# An antibody Fv against a lactococcin 972 family bacteriocin

The target was a *Streptomyces* protein of the lactococcin 972 bacteriocin family, possibly a single domain of it. Its site combined strand residues with neighboring loops and offered acidic, polar and hydrophobic side chains. All structures and binding effects described here were computed, and however plausible, they remain predictions.

Target sequence: MVAINIDGSSPVRPLTVKDVGGGTWSYGTTLSGTTKTCYSNYIHQSKEHSATAKMADYSKKVTEVAGVWANAKVGASPGSTCYTYWATY

Starting Fv: VH: QVQLQQSDAELVKPGASVKISCKASGYTFINYSIHWAKQKPEQGLEWIGYIFPLNDNTKYNEKFKGKATLTADKSSSTAYMQLNSLTSEDSAVYFCKRNPDGHWGQGTTLTVSS VL: DIQMTQSPASLSVSVGETVTITCRASENIRNRLAWYQQKQGKSPQLLVYAASKLADGVPSRFSGSGSGTQYSLKINSLQSEDFGSYYCQHYYDLPWTFGGGTRLEIK

Backbone model:
């Protein structure tokens, strides 16, 4: 499943938490100094699953077994758009 | 160090209800689901269900729907299992367990006797 | 539901012997298989997860193997502290189910 975070200019955006695909997904951006960080965290209690964070030319996908948080993050300049994804298998 | 401390053994009459507690310490309670299992004497284990304290999501083995109700109290880091309409078939040791690793509570013995 | 068939139900063996316990799943569980040891009056203790990975602190005389629907736990050079009950459990899908157990007794 694909979700795209359209980043505004605010450096303080709370992580969004919602139930999707039978699991729990927490994603968003933060800003510290000159680095924007793109997060995607996903947990499914009964299926193998993954979380992906992409921003600029950086991409991180983390795959985990049921019951373990998959935590993915990447950093880039503040003008970059953060794309976040989750999947189950 | 991760610990799951369960409430004391219970002796109850048929038709009653019981609420077993599982107090967690040594970790961030809301980040892990708590699973519950039943073990009758000289028999194997049965999975009952889980609760995820972050959002109170639950899932039950169909066999235990209506029998068991799982809740969690974030402020006390405690998971609970209520068992309703007790019969002698509910006499067992009940365990809580943190998923996904191997941290188990010590077990709570329930005896249902007329 | 996925059924786990565990054998043997009991074994009587001597210290120093090698023991193999087996579990058969009714469908492919893709190595989502754990082995537990349970001493009388105690909670289960994780020995092996992911079919073949030893949990922290577990002696190397324990090993897990298998894939698909067939899995085994092997105990080399059995020690006196190894007596007790052993259970396999799949965690591939819900509901989780356990094998019927193997009681390992001193001869």
């Amino acid at each position: 499943m694909v979700a795209i975070n359209i980043d505004g200019s605010s450096p303080v955006r709370p992580l969004t938490v919602k139930d999707v695909g039978g699991g729990t997904w927490s994603y968003g951006t933060t800003l510290s100094g000159t680095t924007k960080t793109c997060y995607s965290n996903y947990i499914h209690q009964s299926k193998e699953h993954s979380a992906t964070a992409k921003m600029a030319d950086y991409s991180k996908k983390v795959t985990e077994v049921a019951g373990v948080w998959a935590n993915a993050k990447v950093g880039a300049s503040p003008g970059s758009t953060c794309y976040t994804y989750w999947a189950t298998y | 160090q991760v610990q799951l401390q369960q409430s004391d053994a219970e002796l109850v009459k048929p038709g009653a209800s019981v609420k077993i507690s599982c107090k967690a310490s040594g970790y961030t309670f809301i980040n892990y689901s708590i699973h519950w299992a039943k073990q009758k004497p000289e028999q194997g284990l049965e999975w009952i269900g889980y609760i995820f304290p972050l959002n109170d999501n639950t899932k039950y083995n169909e066999k235990f729907k209506g029998k068991a109700t799982l809740t969690a109290d974030k402020s006390s880091s405690t998971a609970y299992m209520q068992l309703n309409s007790l019969t002698s078939e509910d006499s067992a040791v009940y365990f809580c367990k943190r998923n996904p690793d191997g941290h188990w509570g010590q077990g709570t013995t329930l005896t249902v006797s007329s | 539901d996925i059924q786990m068939t565990q054998s043997p139900a009991s074994l009587s063996v001597s210290v120093g012997e090698t023991v193999t316990i087996t579990c058969r799943a009714s469908e492919n569980i893709r190595n989502r298989l754990a082995w537990y040891q349970q001493k009388q009056g105690k909670s289960p203790q994780l020995l092996v997860y992911a079919a073949s990975k030893l949990a922290d602190g577990v002696p190397s005389r324990f090993s897990g193997s298998g894939s698909g629907t067939q899995y085994s736990l092997k105990i080399n050079s059995l020690q006196s502290e190894d007596f007790g009950s052993y259970y396999c459990q799949h965690y591939y899908d819900l509901p989780w189910t356990f094998g019927g157990g193997t009681r390992l007794e001193i001869k």

Binder residues carry the prefix H: (heavy chain) or L: (light chain), and target residues carry none. Numbering runs sequentially along each chain and follows no antibody scheme.

In the starting model, the heavy chain met Asp19, Thr24 and Ile43 on the strands and Gln45, Gly67, Val68 and Trp69 in the loops. The light chain reached Ser46 and Glu48. Each variant was built on, and compared with, the best design so far, called the baseline.

## The loops around Gln45 and Gly67

The first variant combined H:P100T in CDR-H3, where proline rested on Gly67 and Val68, with L:L94Y in CDR-L3, where leucine lay against Ser46. Predicted affinity fell sharply, and no reliable pose emerged. Threonine may have loosened a loop held by the proline ring, or tyrosine may have crowded Ser46.

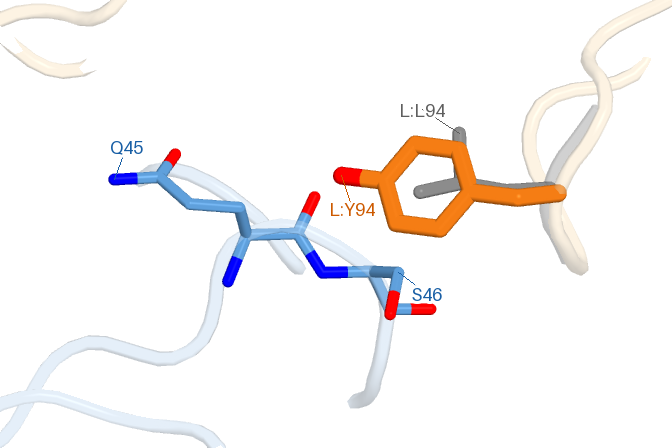
L:L94Y near Gln45 and Ser46, overlaid on the baseline pose, with the old side chain gray, the new one orange and target residues blue. Here and below, any dashes link polar atoms that lie close in one sampled model; some don't hold up in repeat predictions, and the text doesn't count them.

H:Y50W enlarged the CDR-H2 ring lying against Gln45, while L:R30W replaced a CDR-L1 arginine with no persistent target contact. Predicted affinity was essentially unchanged, and the baseline was kept. H:Trp50 still covered Gln45, L:Trp30 found no steady partner, and L:Trp96 took over Ser46 from L:Leu94. A larger aromatic face apparently served the glutamine about equally well.

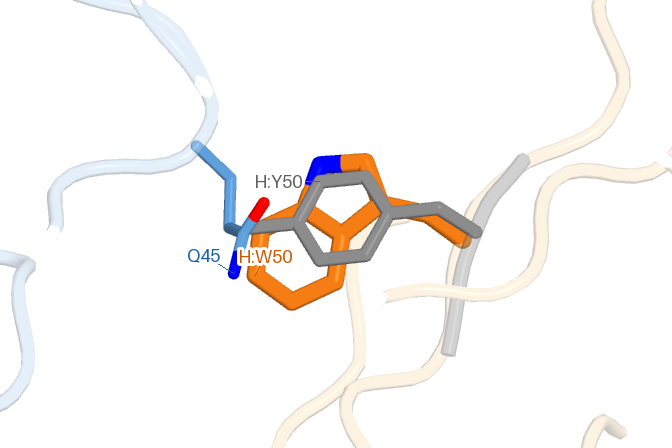
H:Y50W beside Gln45.

H:Y50F removed the hydroxyl from the same ring, and L:R32T replaced the CDR-L1 arginine that formed a salt bridge with Glu48. The pair was computed to be strongly unfavorable, and the Fv could not be placed with confidence. Threonine is short and uncharged, so losing the ion pair was a plausible cause, although the hydroxyl may also have mattered.

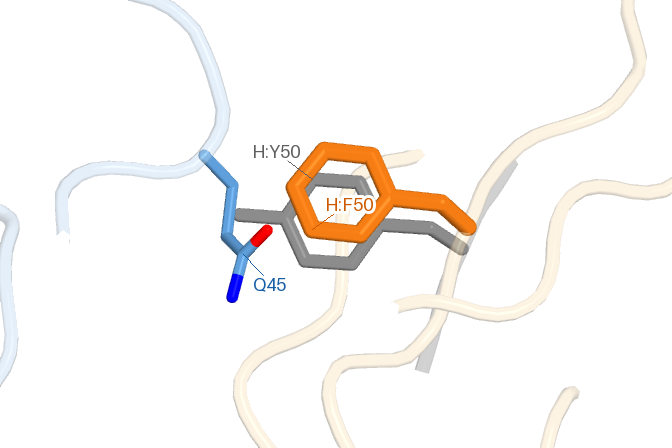
H:Y50F beside Gln45, overlaid on the baseline pose.

The next variant carried H:Y50H at Gln45, H:L54V at Trp69, H:P100A at Gly67 and Val68, and H:N55T, which replaced an asparagine hydrogen-bonded to Asp19 and Thr24. Together they were predicted to weaken binding greatly, leaving no dependable model of the complex. The side chains mostly became smaller, which may have thinned the interface in several places at once.

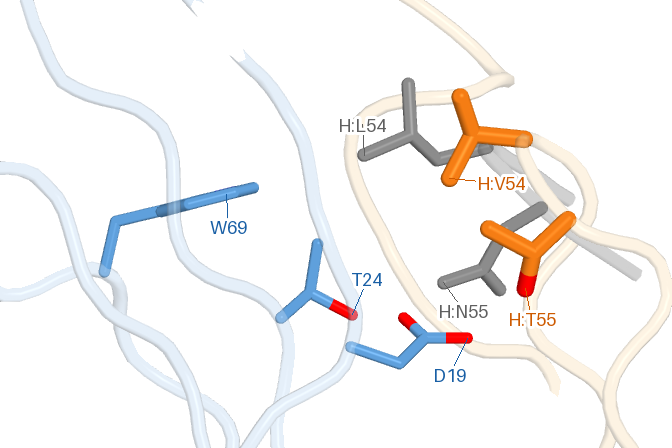
H:L54V and H:N55T with Asp19, Thr24 and Trp69, overlaid on the baseline pose.

H:N31R altered a CDR-H1 residue with a backbone hydrogen bond to Trp69, and H:P100L again replaced the proline on Gly67 and Val68. They came with H:N57Y, at a residue that grazed Asp19 and Thr24, and L:Y92H, at one that grazed Ser46. Predicted affinity dropped steeply, and the pose was uncertain. Losing the proline's rigidity was one candidate explanation among these edits.

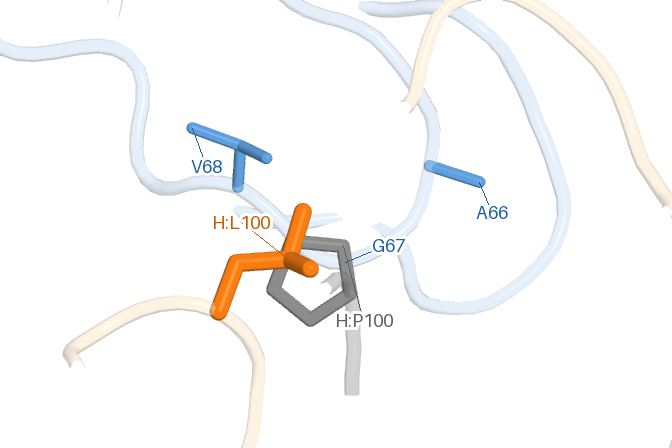
H:P100L beside Ala66, Gly67 and Val68.

## The rim and the approach to Trp69

H:T28I in CDR-H1 and L:Y91I in CDR-L3 changed residues that had no lasting contact with the target. The computed effect was about neutral, so neither was retained. Both isoleucines stayed out of steady contact, consistent with the result, although L:Trp96 now leaned on Gln45.

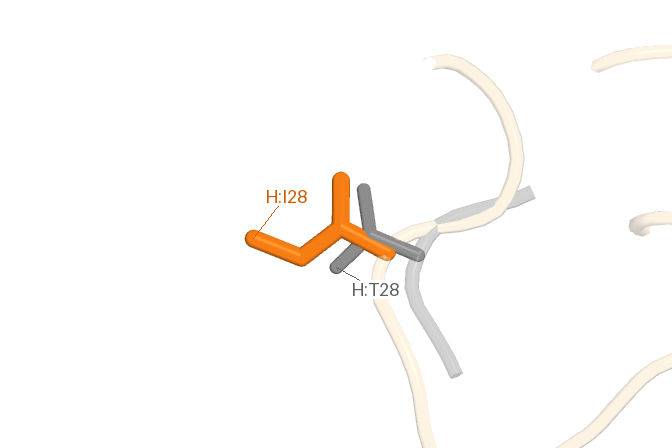
H:T28I, with no target residue close enough to be drawn.

H:N31V revisited the residue whose backbone bonded to Trp69, and H:Y50Q replaced the ring on Gln45. This variant was computed to be highly unfavorable and gave no trustworthy pose. Valine can in principle make the same backbone bond, but its branching may have strained the loop. Alternatively, a flexible glutamine may have been a poor substitute for a flat ring.

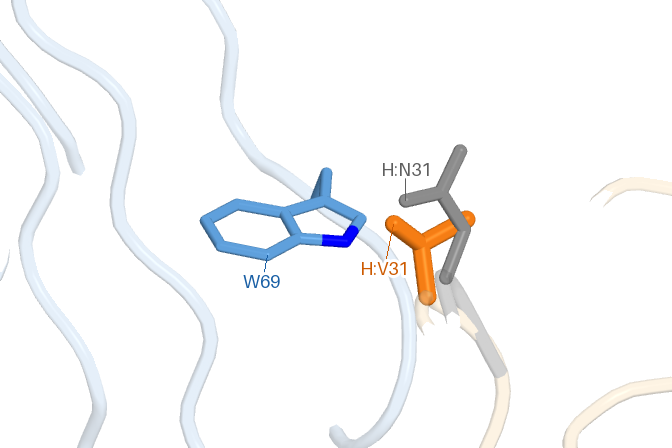
H:N31V near Trp69, overlaid on the baseline pose.

In CDR-H2, H:L54E replaced the leucine against Trp69, and H:N57T replaced the asparagine at the fringe of Asp19 and Thr24. A large fall in predicted affinity followed, with no well-defined complex. A carboxylate is costly to bury against an indole, and it may also have been repelled by Asp19.

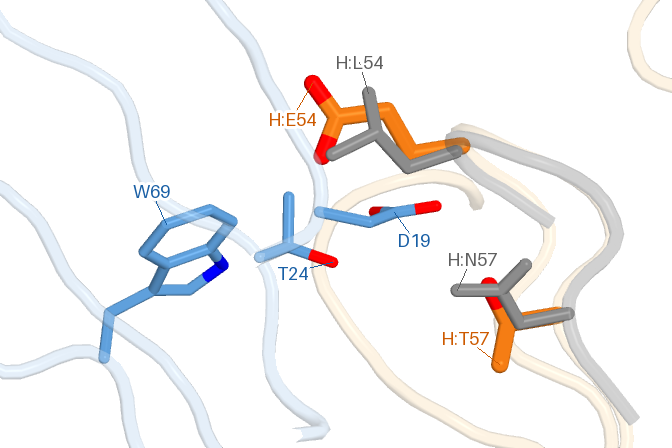
H:L54E and H:N57T with Asp19, Thr24 and Trp69, overlaid on the baseline pose.

Another variant joined H:L54D at Trp69 and H:P100G at Gly67 and Val68 with L:D93P and L:L94H, whose original residues brushed and rested on Ser46, respectively. It was predicted to weaken binding severely, and its placement was unresolved. Besides putting an acid at a hydrophobic contact, it probably changed the backbone preferences of both CDR3 loops.

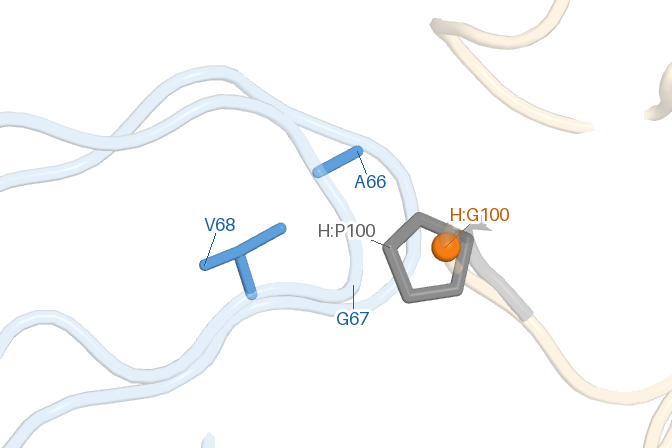
H:P100G with Ala66, Gly67 and Val68, overlaid on the baseline pose.

H:S33L replaced the CDR-H1 serine that hydrogen-bonded to Gln45, and L:L94I reshaped the side chain on Ser46. Predicted affinity fell far below the baseline, and no convincing pose was found. Leucine is bulkier than serine and lacks its hydroxyl, making it the likelier cause, though the milder light-chain edit was not tested alone.

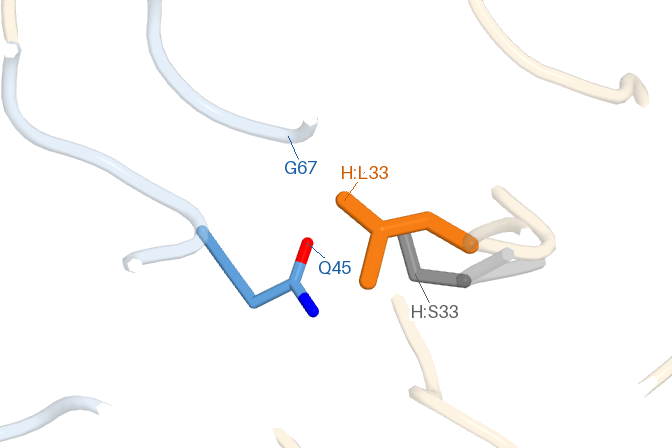
H:S33L near Gln45 and Gly67, overlaid on the baseline pose.

## The Val65 loop and the Asp19 strand

H:D101Y in CDR-H3 was paired with L:Y91I, and neither original residue held a steady contact. The combination was predicted to strengthen binding and became the baseline. The pose shifted, bringing H:Tyr101 lightly against Val65 and L:Ile91 to the edge of Ser46 and Ala66. L:Arg32 gained a hydrogen bond to the backbone of Tyr89, and L:Trp96 settled on Gln45 and Ser46 as L:Leu94 left Ser46. Because L:Y91I had appeared in a neutral variant, H:D101Y was the more probable contributor, perhaps by exchanging a charge for a ring near a hydrophobic loop.

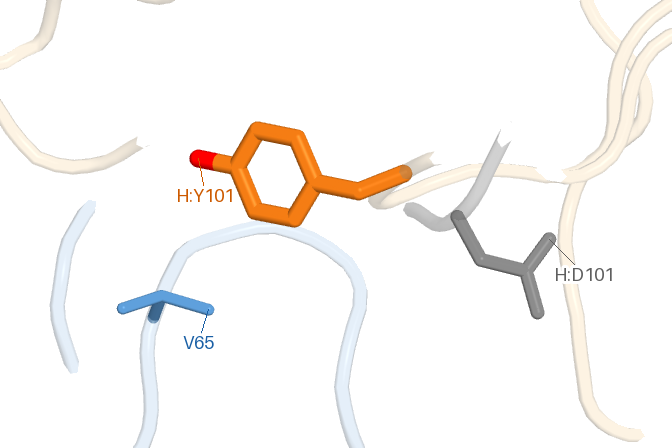
H:D101Y near Val65.

H:N55R replaced the asparagine hydrogen-bonded to Asp19 and Thr24, and H:N57H replaced one that only skimmed Asp19. Predicted affinity rose, and both edits were carried forward. H:Arg55 formed a salt bridge with Asp19 and lay along Val17 and Thr24, while H:His57 both pressed against Asp19 and hydrogen-bonded to it. Elsewhere, H:Tyr32 met Trp69 as H:Phe52 lost it, and L:Tyr49 reached Val65. The pair probably suited this strand by complementing its carboxylate while covering the surface beside it.

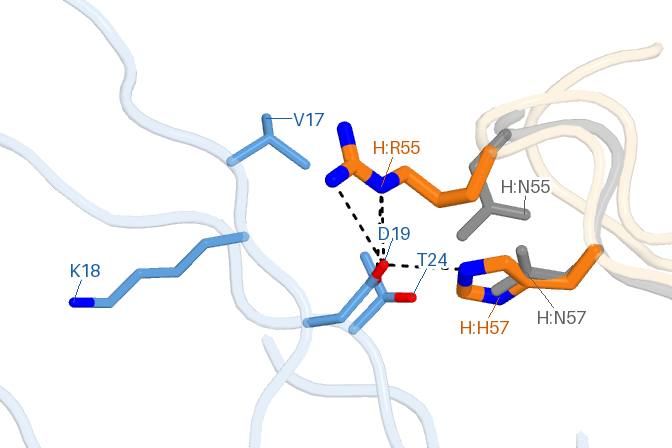
H:N55R and H:N57H with Val17, Lys18, Asp19 and Thr24.

## Glu48 and the Val65–Trp69 loop

H:I30T changed a residue without a steady partner, and H:N31F changed the one whose backbone bonded to Trp69. The same variant carried H:N99I in CDR-H3 and L:A50R in CDR-L2, at residues in marginal contact with Gly67 and Val65, respectively. The set was computed to be favorable and was adopted as the baseline. H:Thr30 remained unengaged, H:Phe31 kept the backbone bond, and H:Ile99 closed onto Gly67. L:Arg50 lay against Glu48 in a salt bridge, and L:Arg32 regained its own. H:Phe52 picked up Gln45, while L:Tyr49 left Val65. Charge pairing at Glu48 and closer cover of the glycine were plausible reasons, but no edit was isolated.

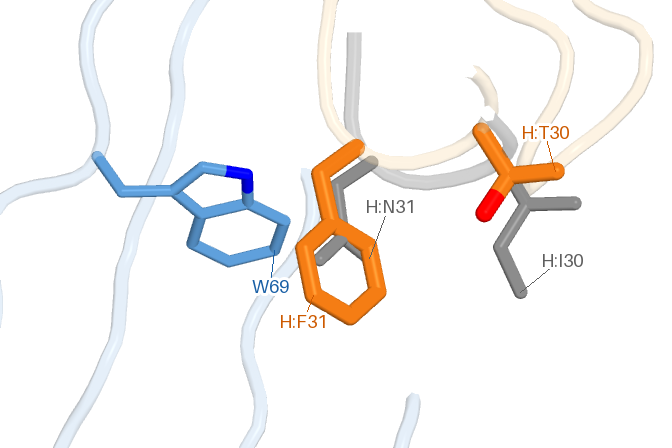
H:N31F and H:I30T near Trp69.

H:F31Y added a hydroxyl to the residue bonded through its backbone to Trp69, and L:I91T replaced the isoleucine bordering Ser46 and Ala66. Predicted affinity fell, and the baseline stood. H:Tyr31 preserved the backbone bond, while L:Thr91 touched only Ser46, and faintly. H:Pro100 moved from Ala66 and Gly67 to Val68, and H:Tyr101 lost what had become a firm contact with Val65, although L:Trp96 gained Ala66. The edits may have unseated CDR-H3 indirectly, but the contacts did not show which was responsible.

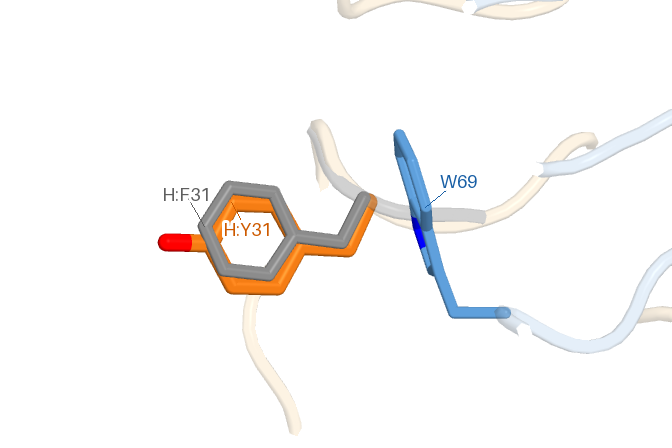
H:F31Y near Trp69.

H:Y32L, H:P100R and H:Y101H replaced the residues resting on Trp69, on Ala66 and Gly67, and on Val65, respectively. Alongside them, L:R50Y replaced an arginine paired with Glu48. The variant was predicted to weaken binding and was not kept. H:Leu32 only brushed Ile43, Gly67 and Trp69, H:Arg100 lay on Val65, and H:His101 grazed Val68. L:Tyr50 contacted Val65 and Glu48, hydrogen-bonding to the latter, while L:Leu94 lost the contact with Ser46 that it had recovered in the baseline. Looser aromatic packing and the exchange of a salt bridge for a neutral bond probably outweighed the additions.

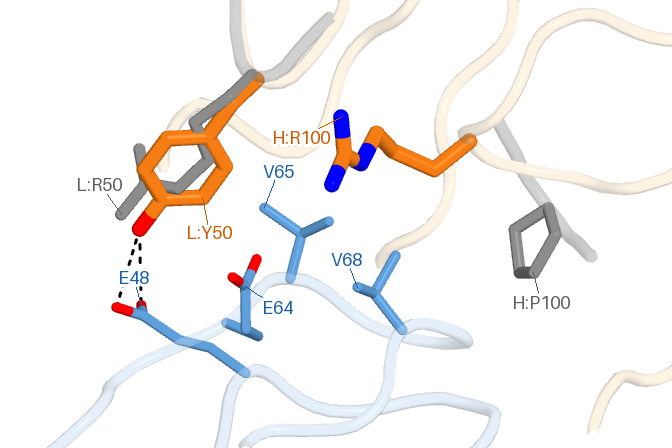
H:P100R and L:R50Y with Glu48, Glu64, Val65 and Val68, the baseline binder overlaid on the variant's pose.

## What the predictions favored at this site

The best design carried H:I30T, H:N31F, H:N55R, H:N57H, H:N99I, H:D101Y, L:A50R and L:Y91I. Its interface was modelled with confidence, and its predicted affinity was far above that of the starting Fv.

Final Fv: VH: QVQLQQSDAELVKPGASVKISCKASGYTFTFYSIHWAKQKPEQGLEWIGYIFPLRDHTKYNEKFKGKATLTADKSSSTAYMQLNSLTSEDSAVYFCKRIPYGHWGQGTTLTVSS VL: DIQMTQSPASLSVSVGETVTITCRASENIRNRLAWYQQKQGKSPQLLVYRASKLADGVPSRFSGSGSGTQYSLKINSLQSEDFGSYYCQHIYDLPWTFGGGTRLEIK

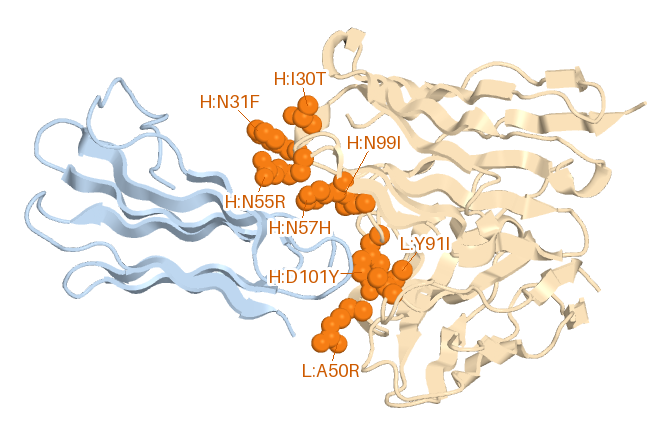
The final complex, with the target pale blue, the binder pale orange and side chains that differ from the start as orange spheres.

The predictions favored positive charge and hydrogen-bond donors opposite the target's acids: H:Arg55 and H:His57 at Asp19, and L:Arg32 and L:Arg50 at Glu48. Between these, Gln45 was suited by the small hydroxyl side chain of H:Ser33 and the rings of H:Phe52 and H:Tyr50, with tryptophan tolerated in place of the latter. L:Leu94 and L:Trp96 covered Ser46.

The loop from Val65 to Trp69 favored hydrophobic and aromatic cover. H:Ile99, H:Pro100 and H:Tyr101 lay over Val65 to Gly67, while H:Tyr32, H:Leu54 and the backbone of H:Phe31 held Trp69.

The predictions argued against acids in place of H:Leu54, bulk in place of H:Ser33, removal of the arginines facing Glu48, and replacement of H:Pro100 or H:Leu94. Every variant contained several edits, so these preferences are inferences from combinations.